# Recognition of a four-helix bundle by a nanobody

The target was a four-helix bundle protein, and the binder was a nanobody (VHH) of 124 residues.

Target sequence: MYNKNNNFTALIVWQKAHNFVLGVYKITSKFPKEEIYILTSQFRKAAISIPANIAEGYKKSGKKDKIQFYDIAQGSLEECRYYIILSNDLEYGKFEELYQKLEEVSKLLSKYSSTIKNSEF

Starting nanobody sequence: QVQLQESGGGLEQAGDSLRLSCAASGLTSSISVTGWFRQAPGKEREFVAYISSSSGNTYYTNSVKGRFTISRDNAKNTVYLQMNSLKPEDTAVYYCARWEVTKTSSGKKAYYYWGQGTQVTVSS

The two are predicted to dock like this:
Amino acid sequence: MYNKNNNFTALIVWQKAHNFVLGVYKITSKFPKEEIYILTSQFRKAAISIPANIAEGYKKSGKKDKIQFYDIAQGSLEECRYYIILSNDLEYGKFEELYQKLEEVSKLLSKYSSTIKNSEF
Amino acid sequence: QVQLQESGGGLEQAGDSLRLSCAASGLTSSISVTGWFRQAPGKEREFVAYISSSSGNTYYTNSVKGRFTISRDNAKNTVYLQMNSLKPEDTAVYYCARWEVTKTSSGKKAYYYWGQGTQVTVSS
Repeated sequence: MYNKNNNFTALIVWQKAHNFVLGVYKITSKFPKEEIYILTSQFRKAAISIPANIAEGYKKSGKKDKIQFYDIAQGSLEECRYYIILSNDLEYGKFEELYQKLEEVSKLLSKYSSTIKNSEF
Repeated sequence: QVQLQESGGGLEQAGDSLRLSCAASGLTSSISVTGWFRQAPGKEREFVAYISSSSGNTYYTNSVKGRFTISRDNAKNTVYLQMNSLKPEDTAVYYCARWEVTKTSSGKKAYYYWGQGTQVTVSS
């Protein structure tokens, strides 16, 4: 509704990362209530950080500055991979679909970041 | 109810090995994950490794892969962290932690247990 001035929303990698965040919120809503300030909170925080840092990197003018934010997003993505594995070992739900969404974001972010690193802009 | 006691910490030289133990009592669940966290001075506590009670699956943070091995002895209710090729950056207080999950009539309930910590110091 209020995204008309948000040009990072045209990035496929951001769109997939945002959809991943929505998936994290859906599945963590089913976690035991004891997790609210522990695993639920940490998982959601790491997930949000992915599209947030993609958006911030998009607004930077320099290649080095952009890559710094994309590296932060990559780190948060790895943190989410850990949380999926842990949540699965604790038998908190079915994580196959969410894991596939994460892997798609991982591939897209790696390609996007590599393109920026190798570009002349 | 669940009690965790770490042992095996100490002072080591870089390149040496050390084995930490986490002895557990009062265990109540078959669905659990037991693992290790560490906290270096002035830093946040960070995850190191865990082992799942049901699957035996292990997971390691990247900085310790290939150097640290987590294992368990179910007869002794003990989880071990074998730390090889120690580096000065491994210096920290190491905490054992255990997550237990039980089914209840209203869903699932999680319980978290932490040990008191054991100091590991690695000099160069």

The site combined helical and loop residues from two stretches of the target. One supplied P32, the acidic pair E34 and E35, and I38. The other supplied Y82, I85, L86 and L90, together with D89, E91 and Y92. Both chains are numbered sequentially here, without an antibody numbering scheme.

All structures and outcomes were computed, and the rankings express predicted interface quality untested by experiment. Each variant was made from, and compared with, the running best, initially the starting nanobody.

## N57Y and A110R

The binder's N57, in CDR2, hydrogen-bonded to the target's D89. Its A110, in CDR3, lay against target P32 and made a backbone hydrogen bond to E34. The variant carrying N57Y and A110R was a far poorer predicted binder and was set aside. It had no reliable pose. Either larger side chain may have crowded a close contact, but their effects could not be separated.

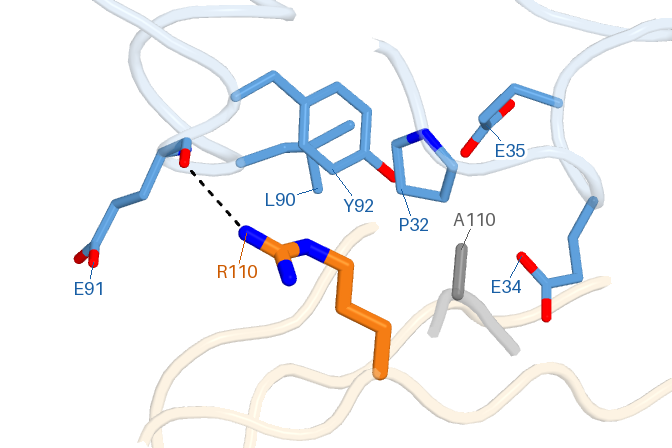
A110R beside target P32, E34 and E35, with the old side chain in gray, the new one in orange and target residues in blue. Dashes in these pictures mark polar contacts in a single prediction; the discussion ignores those that don't recur across predictions.

## S52D and K108V

Binder S52 rested against target D89, while binder K108 hydrogen-bonded to the backbone of target E91. With S52D and K108V the design ranked lower, and the pair was dropped. Its placement on the target was uncertain. An aspartate beside D89 would bring like charges together, and a valine side chain cannot donate a hydrogen bond, although neither explanation was tested alone.

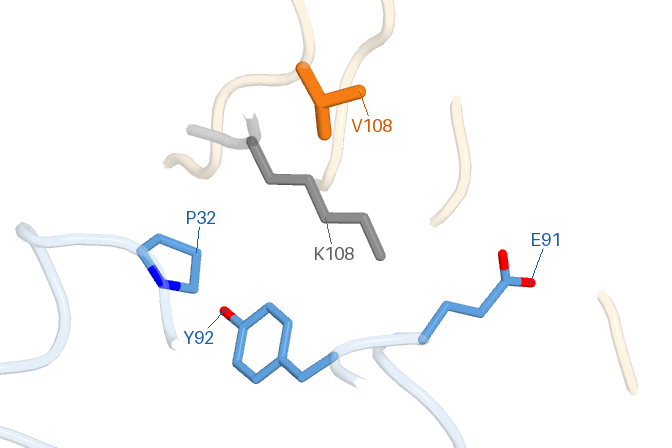
K108V near target P32, E91 and Y92, with the variant superimposed on the earlier design's pose.

## V33F

In CDR1, the binder's V33 sat against the target's L86 and L90. The predicted effect of V33F was strongly negative, and valine stayed. No dependable pose emerged. Since phenylalanine is also hydrophobic, the likely problem was shape: a space suited to valine may have been too tight for a ring.

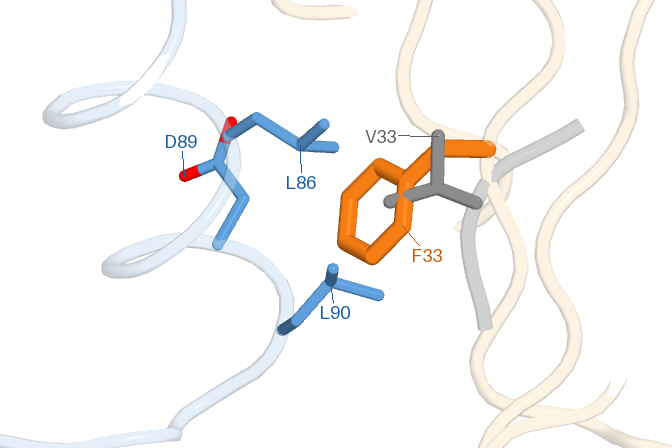
V33F beside target L86, D89 and L90.

## Y50F and K109Q

Binder Y50, in CDR2, contacted target Y82, L86 and D89, with hydrogen bonds to D89 and the backbone of I85. In CDR3, K109 formed a salt bridge with target E34. The calculation disfavored Y50F with K109Q, and neither was kept. The complex could not be modelled with confidence. Losing the tyrosine hydroxyl, the lysine charge or both plausibly cost interactions with the target's acidic groups.

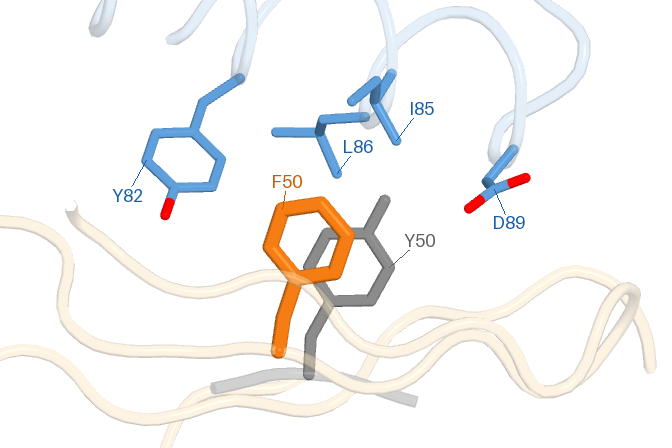
Y50F among target Y82, I85, L86 and D89.

## K108Y and Y112M

K108Y replaced the binder's link to the backbone of target E91. Y112M replaced a CDR3 tyrosine that hydrogen-bonded to target E35 and lay against E35 and I38. This variant ranked far lower and was discarded. Its binding mode was unresolved. Methionine offers no good hydrogen-bond donor for E35, which may have mattered, though the new ring at 108 could also have been responsible.

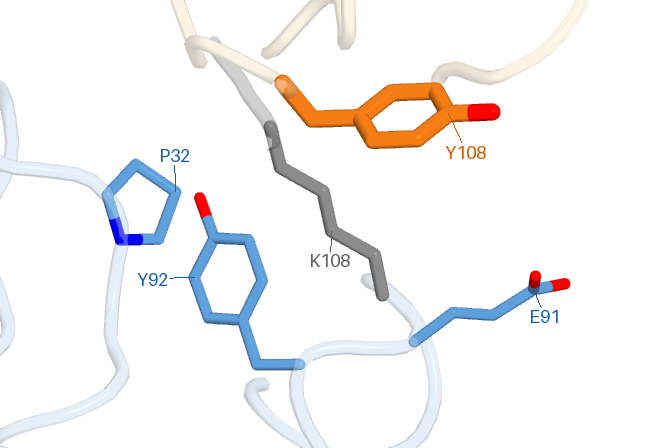
K108Y near target P32, E91 and Y92, shown by overlaying the variant on the earlier design's pose.

## Y112H

Y112H changed the same tyrosine, the partner of target E35 and I38, on its own. It gave a better predicted binder, which became the running best. Histidine kept the hydrogen bond to E35 and the contact with I38, and also leaned on E34. Elsewhere in CDR3, W99 gained a hydrogen bond to E35 and K109 packed against E34. A smaller ring that could still donate a hydrogen bond may have let the loop settle closer to the acidic pair.

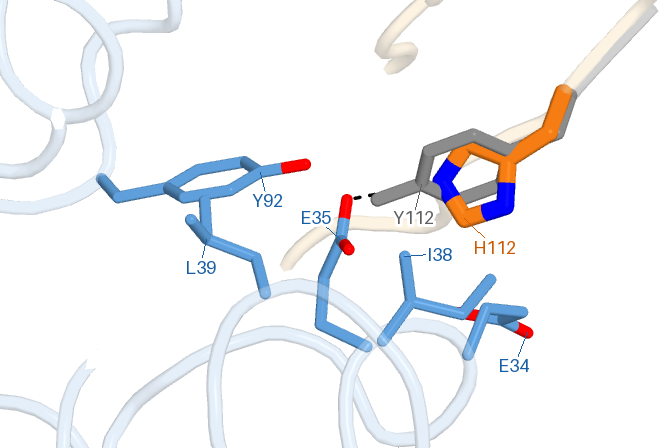
Y112H with target E34, E35 and I38.

## S54N and W99I

The binder's S54, in CDR2, only grazed target D89 and E91. Its W99 covered target L90 and hydrogen-bonded to E35. Together, S54N and W99I were favored by the calculation and were carried forward. N54 made no lasting contact, while I99 kept the packing on L90 without the bond to E35, and H112 lost its contact with E34. A compact aliphatic side chain may have fitted L90 better, but the contacts did not clearly explain the gain, and neither mutation was isolated.

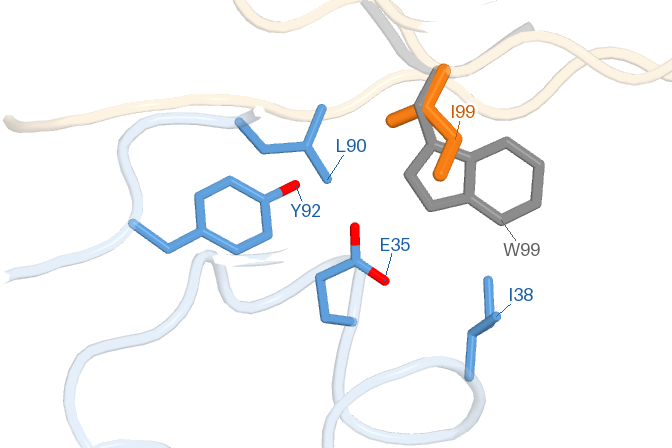
W99I near target E35, I38, L90 and Y92.

## I99V and K108D

Binder I99 now rested on target L90, and K108 still reached the backbone of E91. I99V with K108D was predicted to be roughly harmless, without displacing the running best. V99 remained on L90, D108 lay against target P32, and the binder's K103 picked up a hydrogen bond to the E91 backbone. That compensation may explain why a charge reversal was tolerated, and it suggested that the lysine at 108 was replaceable.

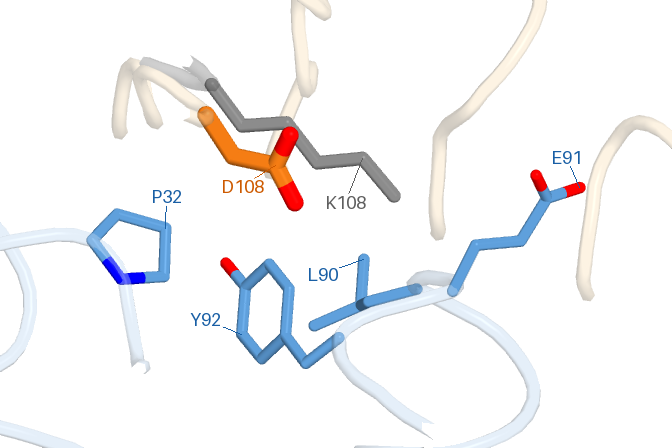
K108D near target P32, E91 and Y92.

## S32A and K109R

The binder's S32, in CDR1, had no persistent contact, and K109 at this stage simply packed against target E34. The variant with S32A and K109R ranked higher and became the running best. A32 brushed target L90, while R109 both lay against E34 and formed a salt bridge with it. Arginine's broad guanidinium group pairs well with a carboxylate, making this a plausible source of the gain, though S32A may have contributed.

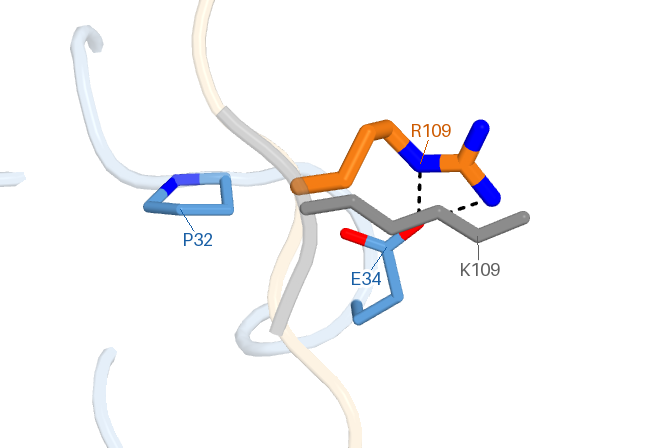
K109R beside target P32 and E34.

## T102V

Binder T102, in CDR3, made no consistent contact with the target. T102V left the ranking essentially unchanged and was not adopted. Valine likewise stayed clear of the target, although R109 gained a contact with target K33. Exchanging a hydroxyl for a methyl group probably mattered little away from the interface.

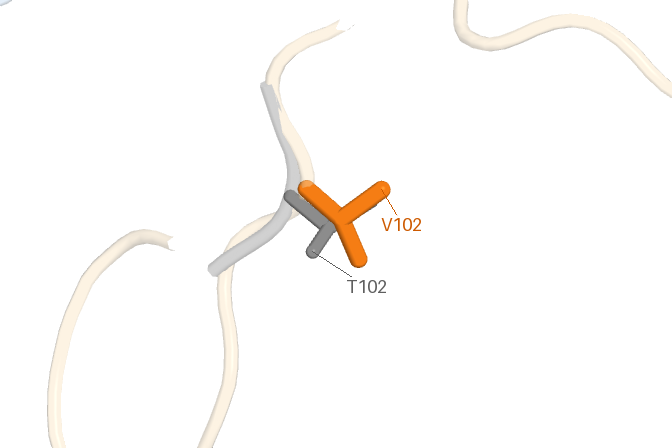
T102V, with no target residue close enough to be drawn.

## S52L and A110G

Binder S52 adjoined target D89, and A110 lay against P32 and E35 while keeping its backbone bond to E34. S52L with A110G was predicted to be harmful, so both original residues stayed. L52 still contacted D89, but binder N57 lost its hydrogen bond there. G110 only skimmed P32, E34, E35 and Y92, and a new contact between binder I99 and target L86 did not make up the difference. Leucine may have disturbed the polar arrangement around D89, and glycine may have loosened CDR3 by removing a methyl group and adding flexibility.

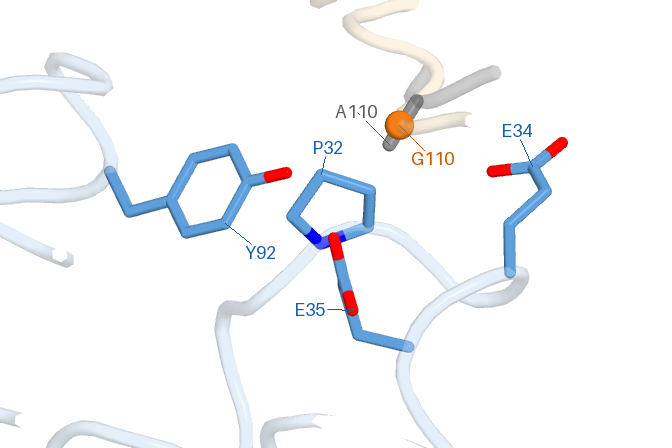
A110G near target P32, E34, E35 and Y92.

## V101T and T102V

In CDR3, V101 touched target L90 and Y92, while its neighbor T102 remained out of contact. V101T with T102V ranked about level with the running best, which was retained. T101 kept the contact with Y92 and hydrogen-bonded to the backbone of L90, and R109 again touched K33. Because T102V alone had been neutral, threonine appeared acceptable at 101, perhaps trading some hydrophobic packing for a polar bond while preserving valine's shape.

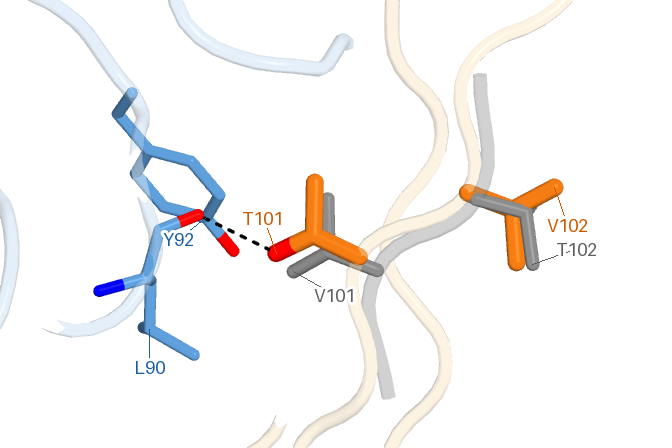
V101T and T102V with target L90 and Y92.

## I31L and N57H

The binder's I31, in CDR1, lay against target L90 and E91, and N57 hydrogen-bonded to D89. The predicted effect of I31L with N57H was about neutral, and neither was carried forward. L31 made the same contacts as isoleucine, while H57 kept the bond to D89 and also packed against it. Each replacement apparently preserved the chemistry its position needed.

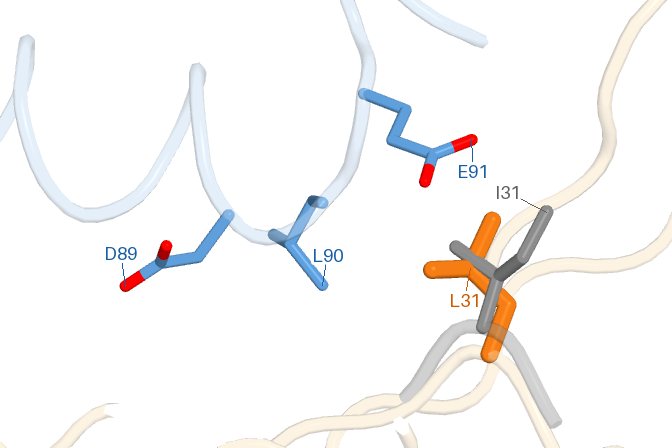
I31L beside target D89, L90 and E91.

## Y50M and A110N

Binder Y50 spanned target Y82, L86 and D89 and hydrogen-bonded to D89, while A110 sat against P32 and E35 with its backbone bonded to E34. Y50M with A110N was strongly disfavored by the calculation and was set aside. No convincing pose was found. Methionine lacks both the ring and the hydroxyl of tyrosine, and asparagine may have overfilled the space at 110, so either could have accounted for the loss.

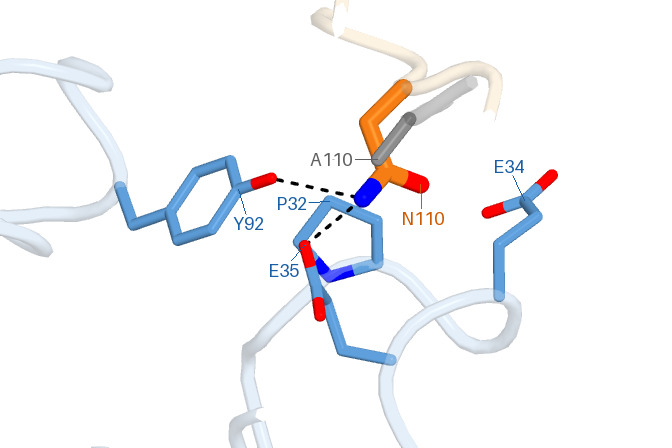
A110N near target P32, E34, E35 and Y92.

## I99Y

The binder's I99 packed against target L90. I99Y produced a much poorer predicted binder, and isoleucine was kept. Tyrosine made only glancing contact with L90. Size alone was an unlikely explanation, since the larger tryptophan had packed there in earlier designs. Tyrosine's particular shape or its hydroxyl may have prevented a comparable fit.

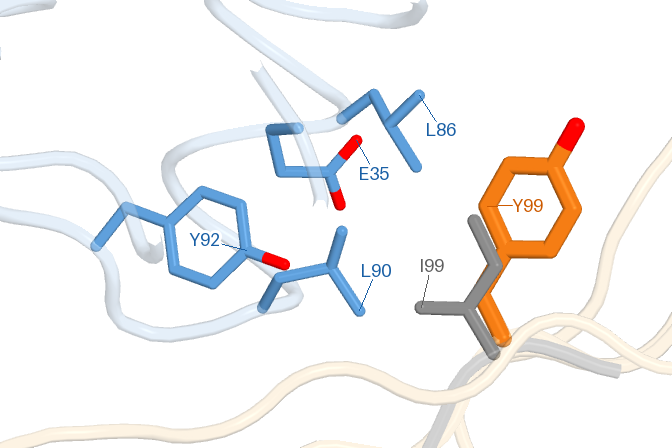
I99Y among target E35, L86, L90 and Y92.

## The resulting design

The best design overall carried S32A, S54N, W99I, K109R and Y112H. It ranked far higher than the starting nanobody, and its interface was predicted with confidence.

Final nanobody sequence: QVQLQESGGGLEQAGDSLRLSCAASGLTSSIAVTGWFRQAPGKEREFVAYISSNSGNTYYTNSVKGRFTISRDNAKNTVYLQMNSLKPEDTAVYYCARIEVTKTSSGKRAYHYWGQGTQVTVSS

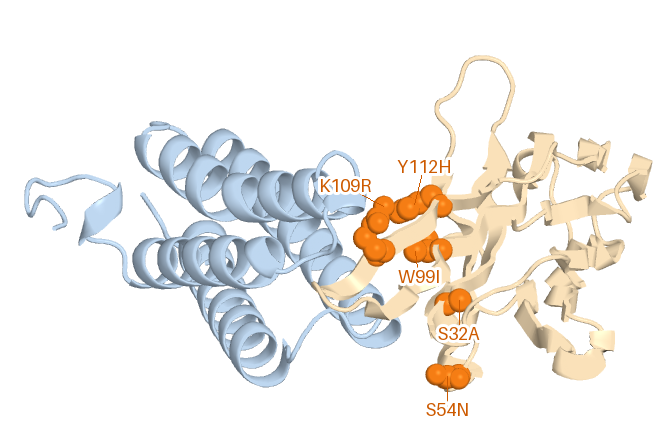
The whole final complex, with the target in pale blue, the binder in pale orange and side chains that differ from the start as orange spheres.

## What this target wants from a binder

Around target L86 and L90, the predictions favored compact aliphatic side chains, supplied by binder I31, V33, I99 and V101. Leucine at 31, valine at 99 and threonine at 101 were tolerated in paired mutations. Phenylalanine at 33 and tyrosine at 99 were the clearest substitutions to avoid.

Target Y82 was covered by the binder's aromatic Y50, Y59 and framework F47, the latter two never varied. At neighboring D89, the predictions favored keeping the hydrogen-bonding Y50, a small neutral serine at 52, and asparagine or histidine at 57.

At target E34 and E35, they favored histidine at binder position 112, a positive charge at 109, probably best as arginine, and alanine at 110. Every variant that replaced Y50, S52 or A110 ranked lower, so these are best preserved, although each replacement came with a second mutation.